The target is a virion structural protein, possibly a single domain of it, and the binder is a nanobody.

Target sequence: MATKNFSSIGGFAVGSTEVLNTHYELKNISAIHMVADDFTDASNDLYITKRTTTPSDNLLRLSFDGSTNISTNSPALGHNSVVFVKGKVFGQEINNNTYVLASIYDCVVTVDTNGVPTLQGQYEQVIHEHLPGVESWTISPVAFQIGSNAYFSFDVESVSTTSTVKWIGIIDITKVTTA

Starting nanobody: QVQLQESGGGLVQAGGSLTLSCAVSGLTISNYNMGWFRQAPGKEREFVAAIRYNGKNIYYTDSVKGRFTISRDNAKNTVFLQMNSLKPEDTAVYYCAAASPSYYGNYDDEDDYEYWGQGTQVTVSS

Co-folded model of the target and the binder:
């Protein structure tokens, strides 16, 4: 049976939400999951995560919808895997765009047969930091479990009396799974 | 088996100092949030101090700020609580606790900590 390409003049939507437009742009995507056809034990996943911290918040974790982490809103890792993560994380004060913390990360995580992740190494480079007064904002990579499955994200805090900070993290995960 | 073993408690006069230690086996503390809690007779167990896995985020209950210092030595797999300017109201059993970062959460909520030591008694005489 010969295969044929599907073709569309007008793009694609999920319900009323446009996903691929006539300018060849992907829209409204929260994740991209890539697997090579002939190398199925390796993959690359690209995620967008977010969270908002207020002065009363302690350390909070980024997720796809900005809420408490559950299995469906967190970047997943595989059992029996070695994972390389590239992260771009920044926070901006909601009322003043001059207050920013922005950093990049390279991390290696291993996940054992029981789904227990270990952050084996990390590199951080602060790209820009301009904070109000004597405030201290933090970004930290974290590998964690929900149930018996492993996940990766970033923890953030705005140690502040006044700042509310909107955080965005782009998380690029390359993983190789072993038997 | 994960074990947390507190030591360094005892009797001390008001104004004195003690250092509590929590030696940990069966897990690597560099990947864990660590905390100290205390329980006075007839009272609920209360939060004292916490240090996050990243070593950057440290928290204290208001009544001990400026007097107590939490620290960690990842190479020795040990957490410390330096207690200075001790007061009779600091008399309690002090517990070390560990939580994986499986859930971020409140540093002061004992329900977020999954491993606990047996406690060490601190008694501050007036």
């Amino acid at each position: 049976m010969a295969t044929k390409n599907f073709s569309s003049i007008g793009g694609f939507a999920v319900g009323s939400t446009e996903v691929l437009n006539t300018h060849y742009e992907l829209k409204n995507i929260s994740a991209i999951h890539m697997v090579a056809d002939d190398f199925t034990d390796a993959s690359n996943d690209l995620y967008i995560t977010k969270r908002t911290t207020t002065p009363s918040d302690n350390l909070l974790r980024l997720s796809f919808d900005g809420s408490t982490n559950i299995s469906t809103n967190s970047p997943a890792l595989g059992h029996n895997s070695v994972v390389f993560v590239k992260g771009k994380v920044f926070g901006q004060e909601i009322n003043n765009n001059t207050y920013v913390l922005a950093s990049i990360y390279d991390c290696v995580v291993t996940v054992d047969t029981n789904g227990v992740p270990t952050l084996q190494g990390q590199y951080e480079q602060v790209i820009h930091e301009h904070l109000p007064g004597v405030e201290s904002w933090t970004i930290s990579p974290v590998a964690f479990q929900i149930g018996s499955n492993a996940y990766f994200s970033f923890d953030v805090e705005s140690v502040s009396t006044t700042s509310t900070v909107k955080w965005i993290g782009i998380i690029d995960i390359t993983k190789v799974t072993t038997a | 088996q994960v074990q947390l073993q507190e030591s360094g408690g005892g009797l001390v006069q008001a104004g004195g100092s003690l250092t509590l230690s929590c030696a940990v086996s069966g897990l690597t503390i560099s990947n864990y949030n660590m905390g100290w809690f205390r329980q006075a007779p007839g009272k609920e167990r209360e939060f004292v101090a916490a240090i996050r896995y990243n070593g950057k985020n440290i928290y204290y209950t208001d009544s001990v700020k400026g007097r107590f210092t939490i620290s960690r030595d990842n190479a020795k797999n040990t957490v410390f609580l330096q207690m200075n300017s001790l007061k009779p109201e600091d008399t309690a059993v002090y517990y070390c606790a560990a939580a994986s970062p499986s859930y971020y959460g409140n540093y002061d909520d004992e329900d977020d900590y999954e491993y606990w030591g047996q406690g060490t008694q601190v008694t501050v005489s007036s």

The site on the target combines strand residues, including Arg51, Glu124, Thr138 through Gln145, Asp155 and Glu157, with the loop residues Asn58 through Arg61 and Asn69. Numbering is sequential along each chain, not by an antibody scheme.

Every structure and outcome here is computed, with nothing measured in an assay. Each round mutates the baseline, the best nanobody so far.

## Round 1

N106Q lengthens a CDR3 asparagine that hydrogen-bonds to target Asn58. Is the variant predicted to bind better, worse or the same?

Result: About the same. Gln106 has no steady contact, and binder Tyr104 loses its bond to target Thr68, so neither bond seems essential.

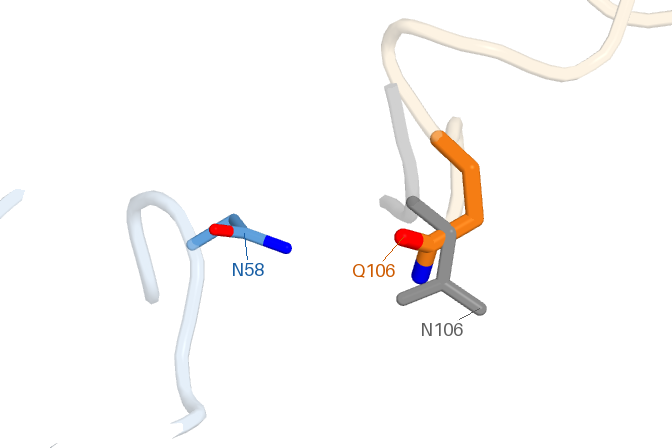
N106Q near target Asn58, with the old side chain gray, the new one orange and target residues blue. Here and below, any dashes link polar atoms that lie close in one sampled model; the text goes by what most predictions agree on, which may be fewer bonds.

## Round 2

Y53F, Y59R and Y107S replace three tyrosines. In CDR2, Tyr53 rests on target Val142 and hydrogen-bonds to Asp155 and the Pro141 backbone, while Tyr59 bonds to target Glu157. Tyr107 lies against target Asn58. Does predicted affinity rise or fall?

Result: It falls sharply. The model cannot place the nanobody reliably, so no mutation can be singled out.

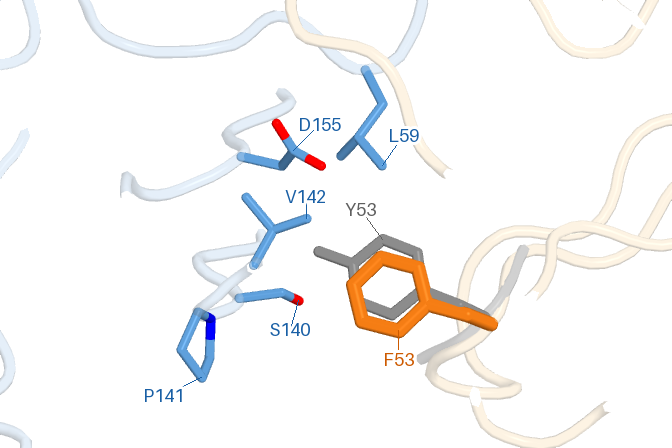
Y53F on the baseline's pose, near target Pro141, Val142 and Asp155.

## Round 3

Y53V, Y104L and N106L put aliphatic side chains at the binder's contacts with target Asp155, Arg51 and Asn58, respectively. Tyr104 also touches target Leu60 and Thr68. Is this a predicted improvement?

Result: No, a large step backward, with no dependable pose. Removing three hydrogen-bonding side chains together may cost too much.

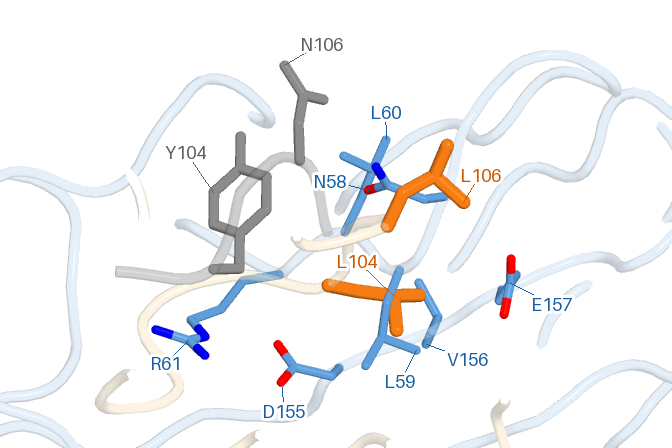
Y104L and N106L on the baseline's pose, near target Asn58 through Arg61.

## Round 4

Y53F and Y104F remove hydroxyls from tyrosines bonded to target Asp155 and Arg51, respectively, and Y107R puts a charge beside target Asn58. Do they damage the modelled interface?

Result: Yes, binding likely suffers badly, and the pose becomes uncertain. The missing hydroxyls, the added charge or both could be responsible.

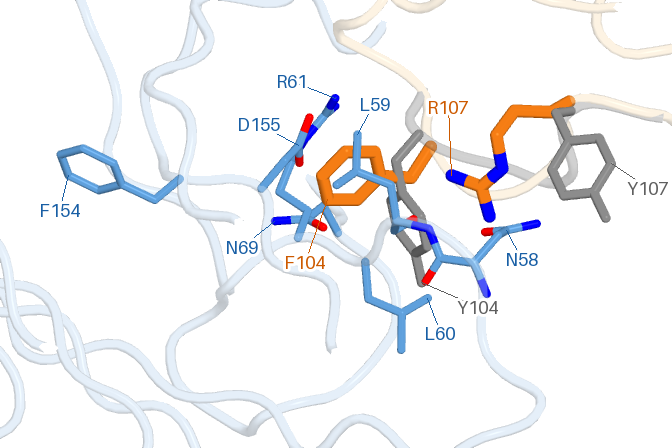
Y104F and Y107R on the baseline's pose, near target Asn58, Leu60 and Arg61.

## Round 5

N31S shortens a CDR1 residue that grazes target Thr118 and Leu119. Y53D and Y104R replace the rings against target Val142 and Arg51. Is predicted binding better, worse or the same?

Result: Much worse, with no trustworthy placement. Like charges may repel, with binder Asp53 near target Asp155 and binder Arg104 near target Arg51 and Arg61.

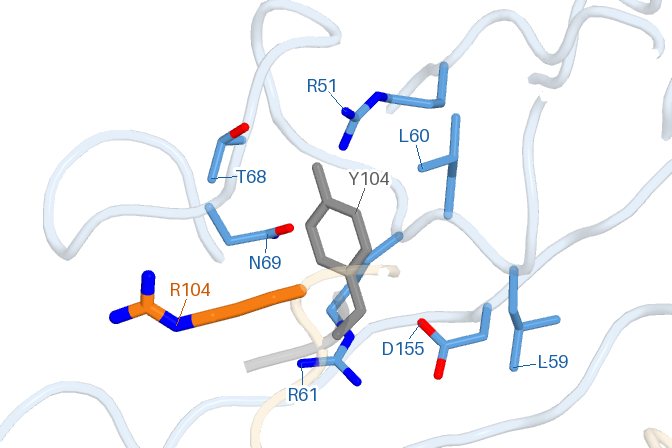
Y104R on the baseline's pose, near target Arg51, Arg61 and Thr68.

## Round 6

Y104Q swaps the ring that touches target Arg51, Leu60 and Thr68 for a flexible amide. Is the variant expected to gain or lose affinity?

Result: It gains predicted affinity and becomes the baseline. Gln104 lies along target Arg61 and hydrogen-bonds to its backbone and to Asn69. A slim, neutral, polar side chain apparently suits this loop better than the ring.

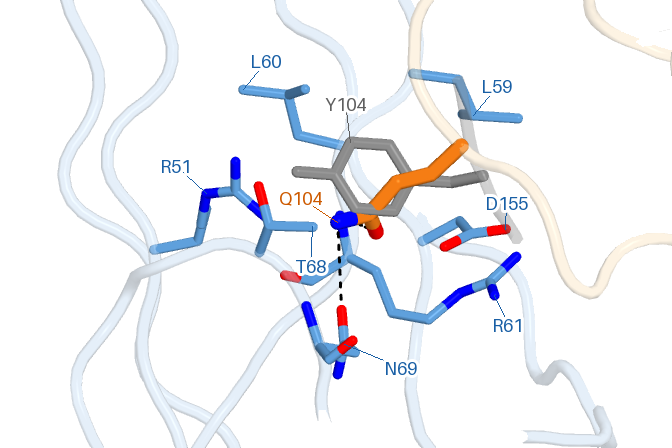
Y104Q among target Arg51, Arg61, Thr68 and Asn69.

## Round 7

P101G removes a CDR3 proline that sits on target Val142 and bonds through its backbone to target Arg61. Is this predicted to improve on the baseline?

Result: No, it is roughly equal. Gly101 keeps the backbone bond, and binder Ser102 adds another to target Arg61, perhaps offsetting the lost packing.

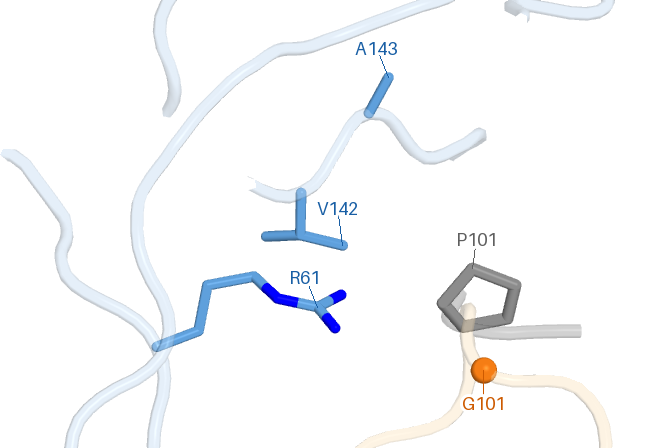
P101G near target Arg61 and Val142.

## Round 8

Y53F removes the hydroxyl bonded to target Asp155, P101L replaces the proline on target Val142, and Q104L removes the amide bonded to target Arg61 and Asn69. Is the modelled interface harmed?

Result: Yes, binding likely suffers. Phe53 still packs, Leu101 keeps proline's contacts, and Leu104 rests on target Leu59 through Arg61. The hydrogen bonds from binder positions 53 and 104 vanish, however, which probably explains the decline.

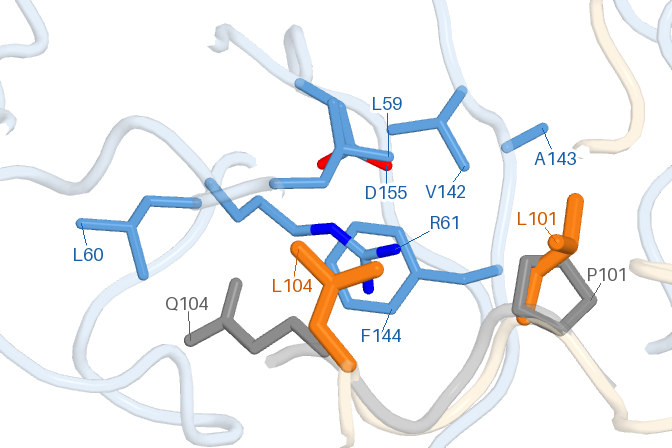
Q104L and P101L near target Leu59 through Arg61 and Val142.

## Round 9

S102E replaces a serine bonded to the target's Gln145 backbone. Y103L changes a residue with no steady contact, and N106I one that now only brushes target Asn58. Is predicted binding better, worse or the same?

Result: Worse. Glu102 loses the Gln145 bond, and the other two add nothing. Binder Arg52 gains a salt bridge to target Glu157, but binder Asn57 and Pro101 lose their bonds to target Glu157 and Arg61. Glutamate may be too long for the serine's place.

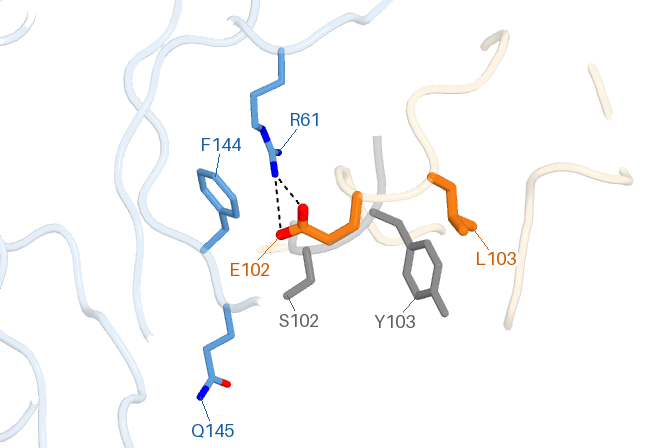
S102E and Y103L near target Arg61, Phe144 and Gln145.

## Round 10

K56I replaces a lysine lightly touching target Glu124, N57L removes an amide bonded to target Thr138 and Glu157, and G105N enlarges a glycine near target Asn58. Does predicted affinity rise or fall?

Result: It drops steeply, leaving no reliable pose. Two hydrophobic side chains may be poor partners for this polar, acidic patch.

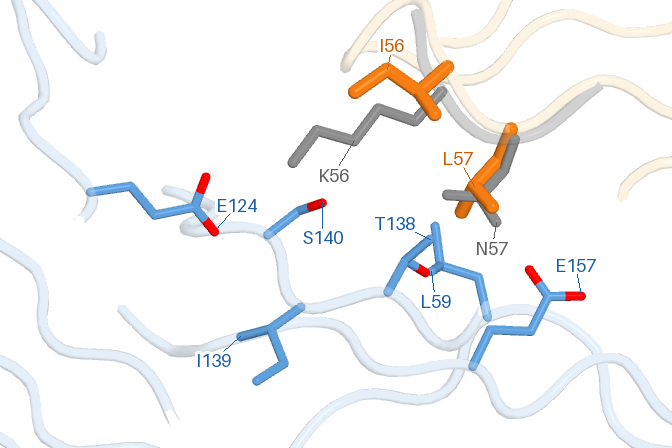
N57L and K56I on the baseline's pose, near target Glu124, Thr138 and Glu157.

## Round 11

Y103W enlarges a CDR3 ring that has no lasting contact with the target. Is this a predicted improvement?

Result: No, it is roughly equal. Trp103 finds no steady partner either, which probably explains the indifference.

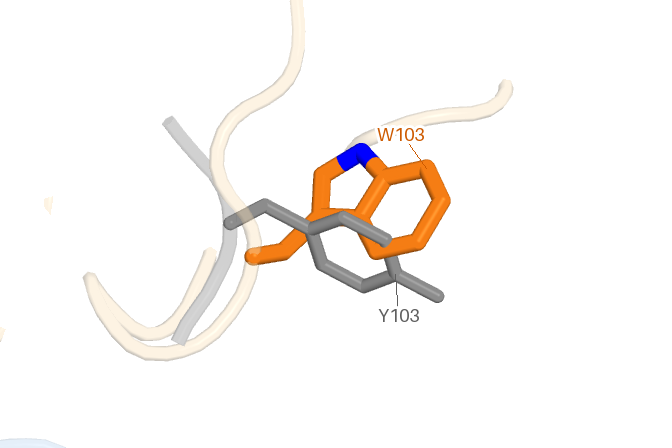
Y103W, with no target residue close enough to draw.

## Round 12

N57R replaces the amide bonded to target Thr138 and Glu157 with a long, positive side chain. Does it damage the modelled interface?

Result: Yes, binding likely suffers greatly, and this mutation alone leaves the pose uncertain. Despite the nearby negative charge, the position seems to need asparagine's compact hydrogen-bonding geometry.

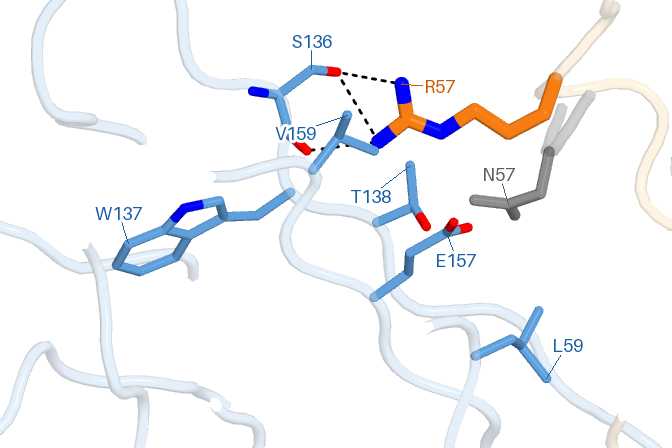
N57R near target Thr138 and Glu157.

## Round 13

T28S changes a CDR1 residue with no steady contact. P101I replaces the proline touching target Val142 and Arg61, and G105I the glycine grazing target Asn58. Is predicted binding better, worse or the same?

Result: Much better, and all three enter the baseline. Ile101 keeps the backbone bond to Arg61 without packing on Val142, Ile105 only skims Asn58, and Ser28 still has no partner. These contacts do not explain the gain. The isoleucines might favor a useful CDR3 shape, but no mutation can take individual credit.

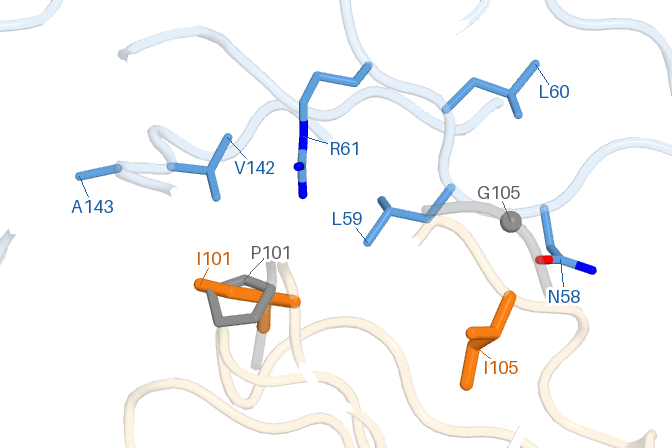
P101I and G105I near target Asn58, Arg61 and Val142.

## Round 14

Y53H alters the ring on target Val142 and Asp155. K56Q neutralizes a lysine now salt-bridged to target Glu124 and bonded to the Ile139 backbone. Y107Q removes the ring on target Asn58. Is affinity expected to rise or fall?

Result: It is predicted to fall heavily, with no credible pose. Polar replacements may lack the reach, charge or packing of the originals.

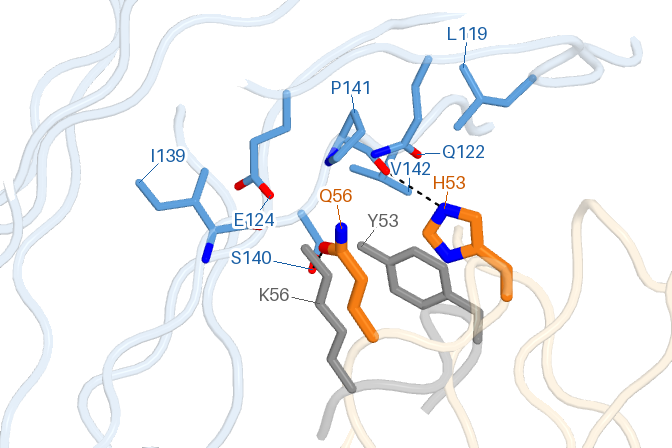
Y53H and K56Q near target Glu124, Ile139 and Val142.

## Round 15

N31Y enlarges a residue brushing target Pro117, I101A trims the one backbone-bonded to target Arg61, and Q104Y restores tyrosine in place of the amide bonded to target Asn69. Is this a predicted improvement?

Result: No, a large step backward. Tyr31 bonds to target Thr118, Ala101 keeps the backbone bond, and Tyr104 shifts to target Asn58 through Leu60. Reversing round 6 probably contributes, though the other mutations may too.

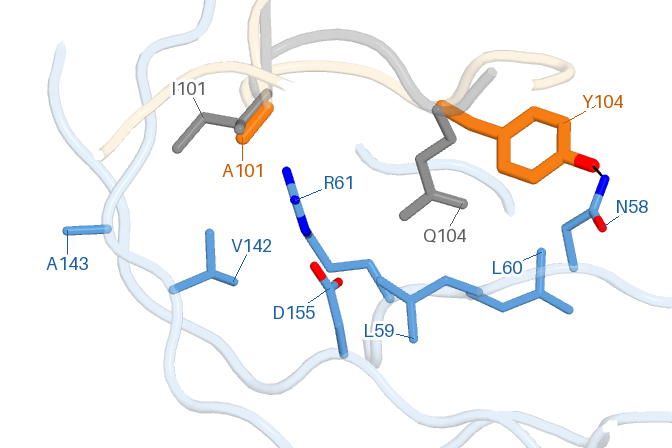
Q104Y and I101A near target Asn58 through Arg61 and Val142.

## Round 16

Y53W enlarges the ring bonded to target Asp155, S102Y replaces the serine bonded to the target's Gln145 backbone, and Y107V shrinks the residue on target Asn58. Is the modelled interface harmed?

Result: Yes, binding likely suffers severely, and no convincing pose emerges. The larger side chains may crowd the target's strands.

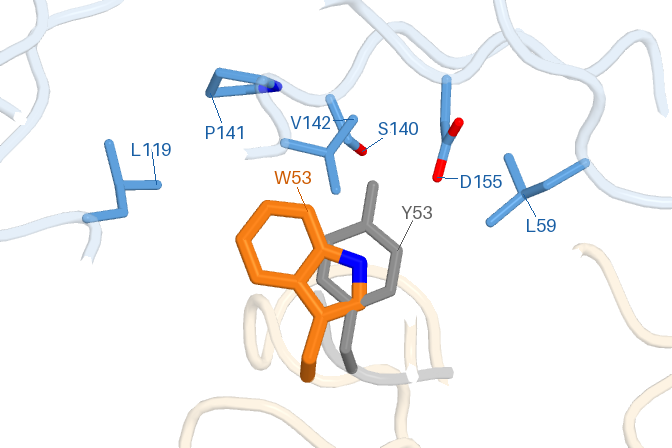
Y53W on the baseline's pose, near target Ser140, Val142 and Asp155.

## What this target wants

The best design comes from round 13 and carries T28S, P101I, Y104Q and G105I. It is predicted to bind far better than the starting nanobody, with moderate confidence in its interface.

Final nanobody: QVQLQESGGGLVQAGGSLTLSCAVSGLSISNYNMGWFRQAPGKEREFVAAIRYNGKNIYYTDSVKGRFTISRDNAKNTVFLQMNSLKPEDTAVYYCAAASISYQINYDDEDDYEYWGQGTQVTVSS

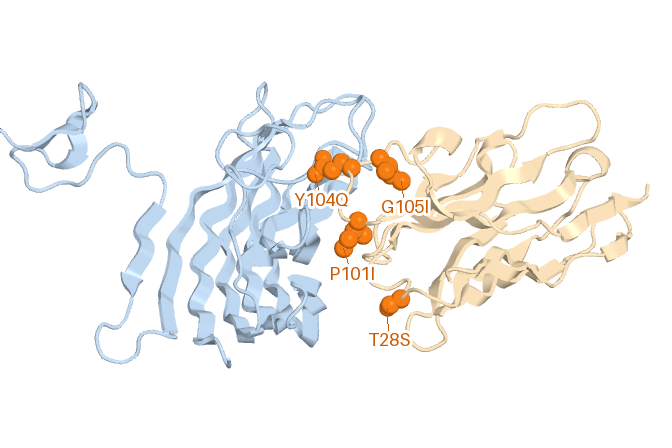
The final complex, with the target pale blue, the binder pale orange and mutated side chains as orange spheres.

Against the target's strands, the predictions favor a CDR2 rich in hydrogen bonds: Tyr53 for target Val142 and Asp155, Asn54 for Ser140, a positive Lys56 for Glu124, a compact Asn57 for Thr138 and Glu157, and Tyr59 for Glu157. Only Asn57 is tested alone. Every variant replacing Tyr53 fares worse, but each carries other mutations.

In CDR3, they favor a small Ser102 for the target's Gln145 backbone, a neutral, polar Gln104 for target Arg61 and Asn69, and Tyr107 against target Asn58. Isoleucines at 101 and 105 are favored as a set with Ser28, while positions 103 and 106 each tolerate a conservative swap.

The predictions argue against arginine at binder position 57 and, less directly, against adding bulk at 102 or trading hydrogen-bonding side chains for hydrophobic ones.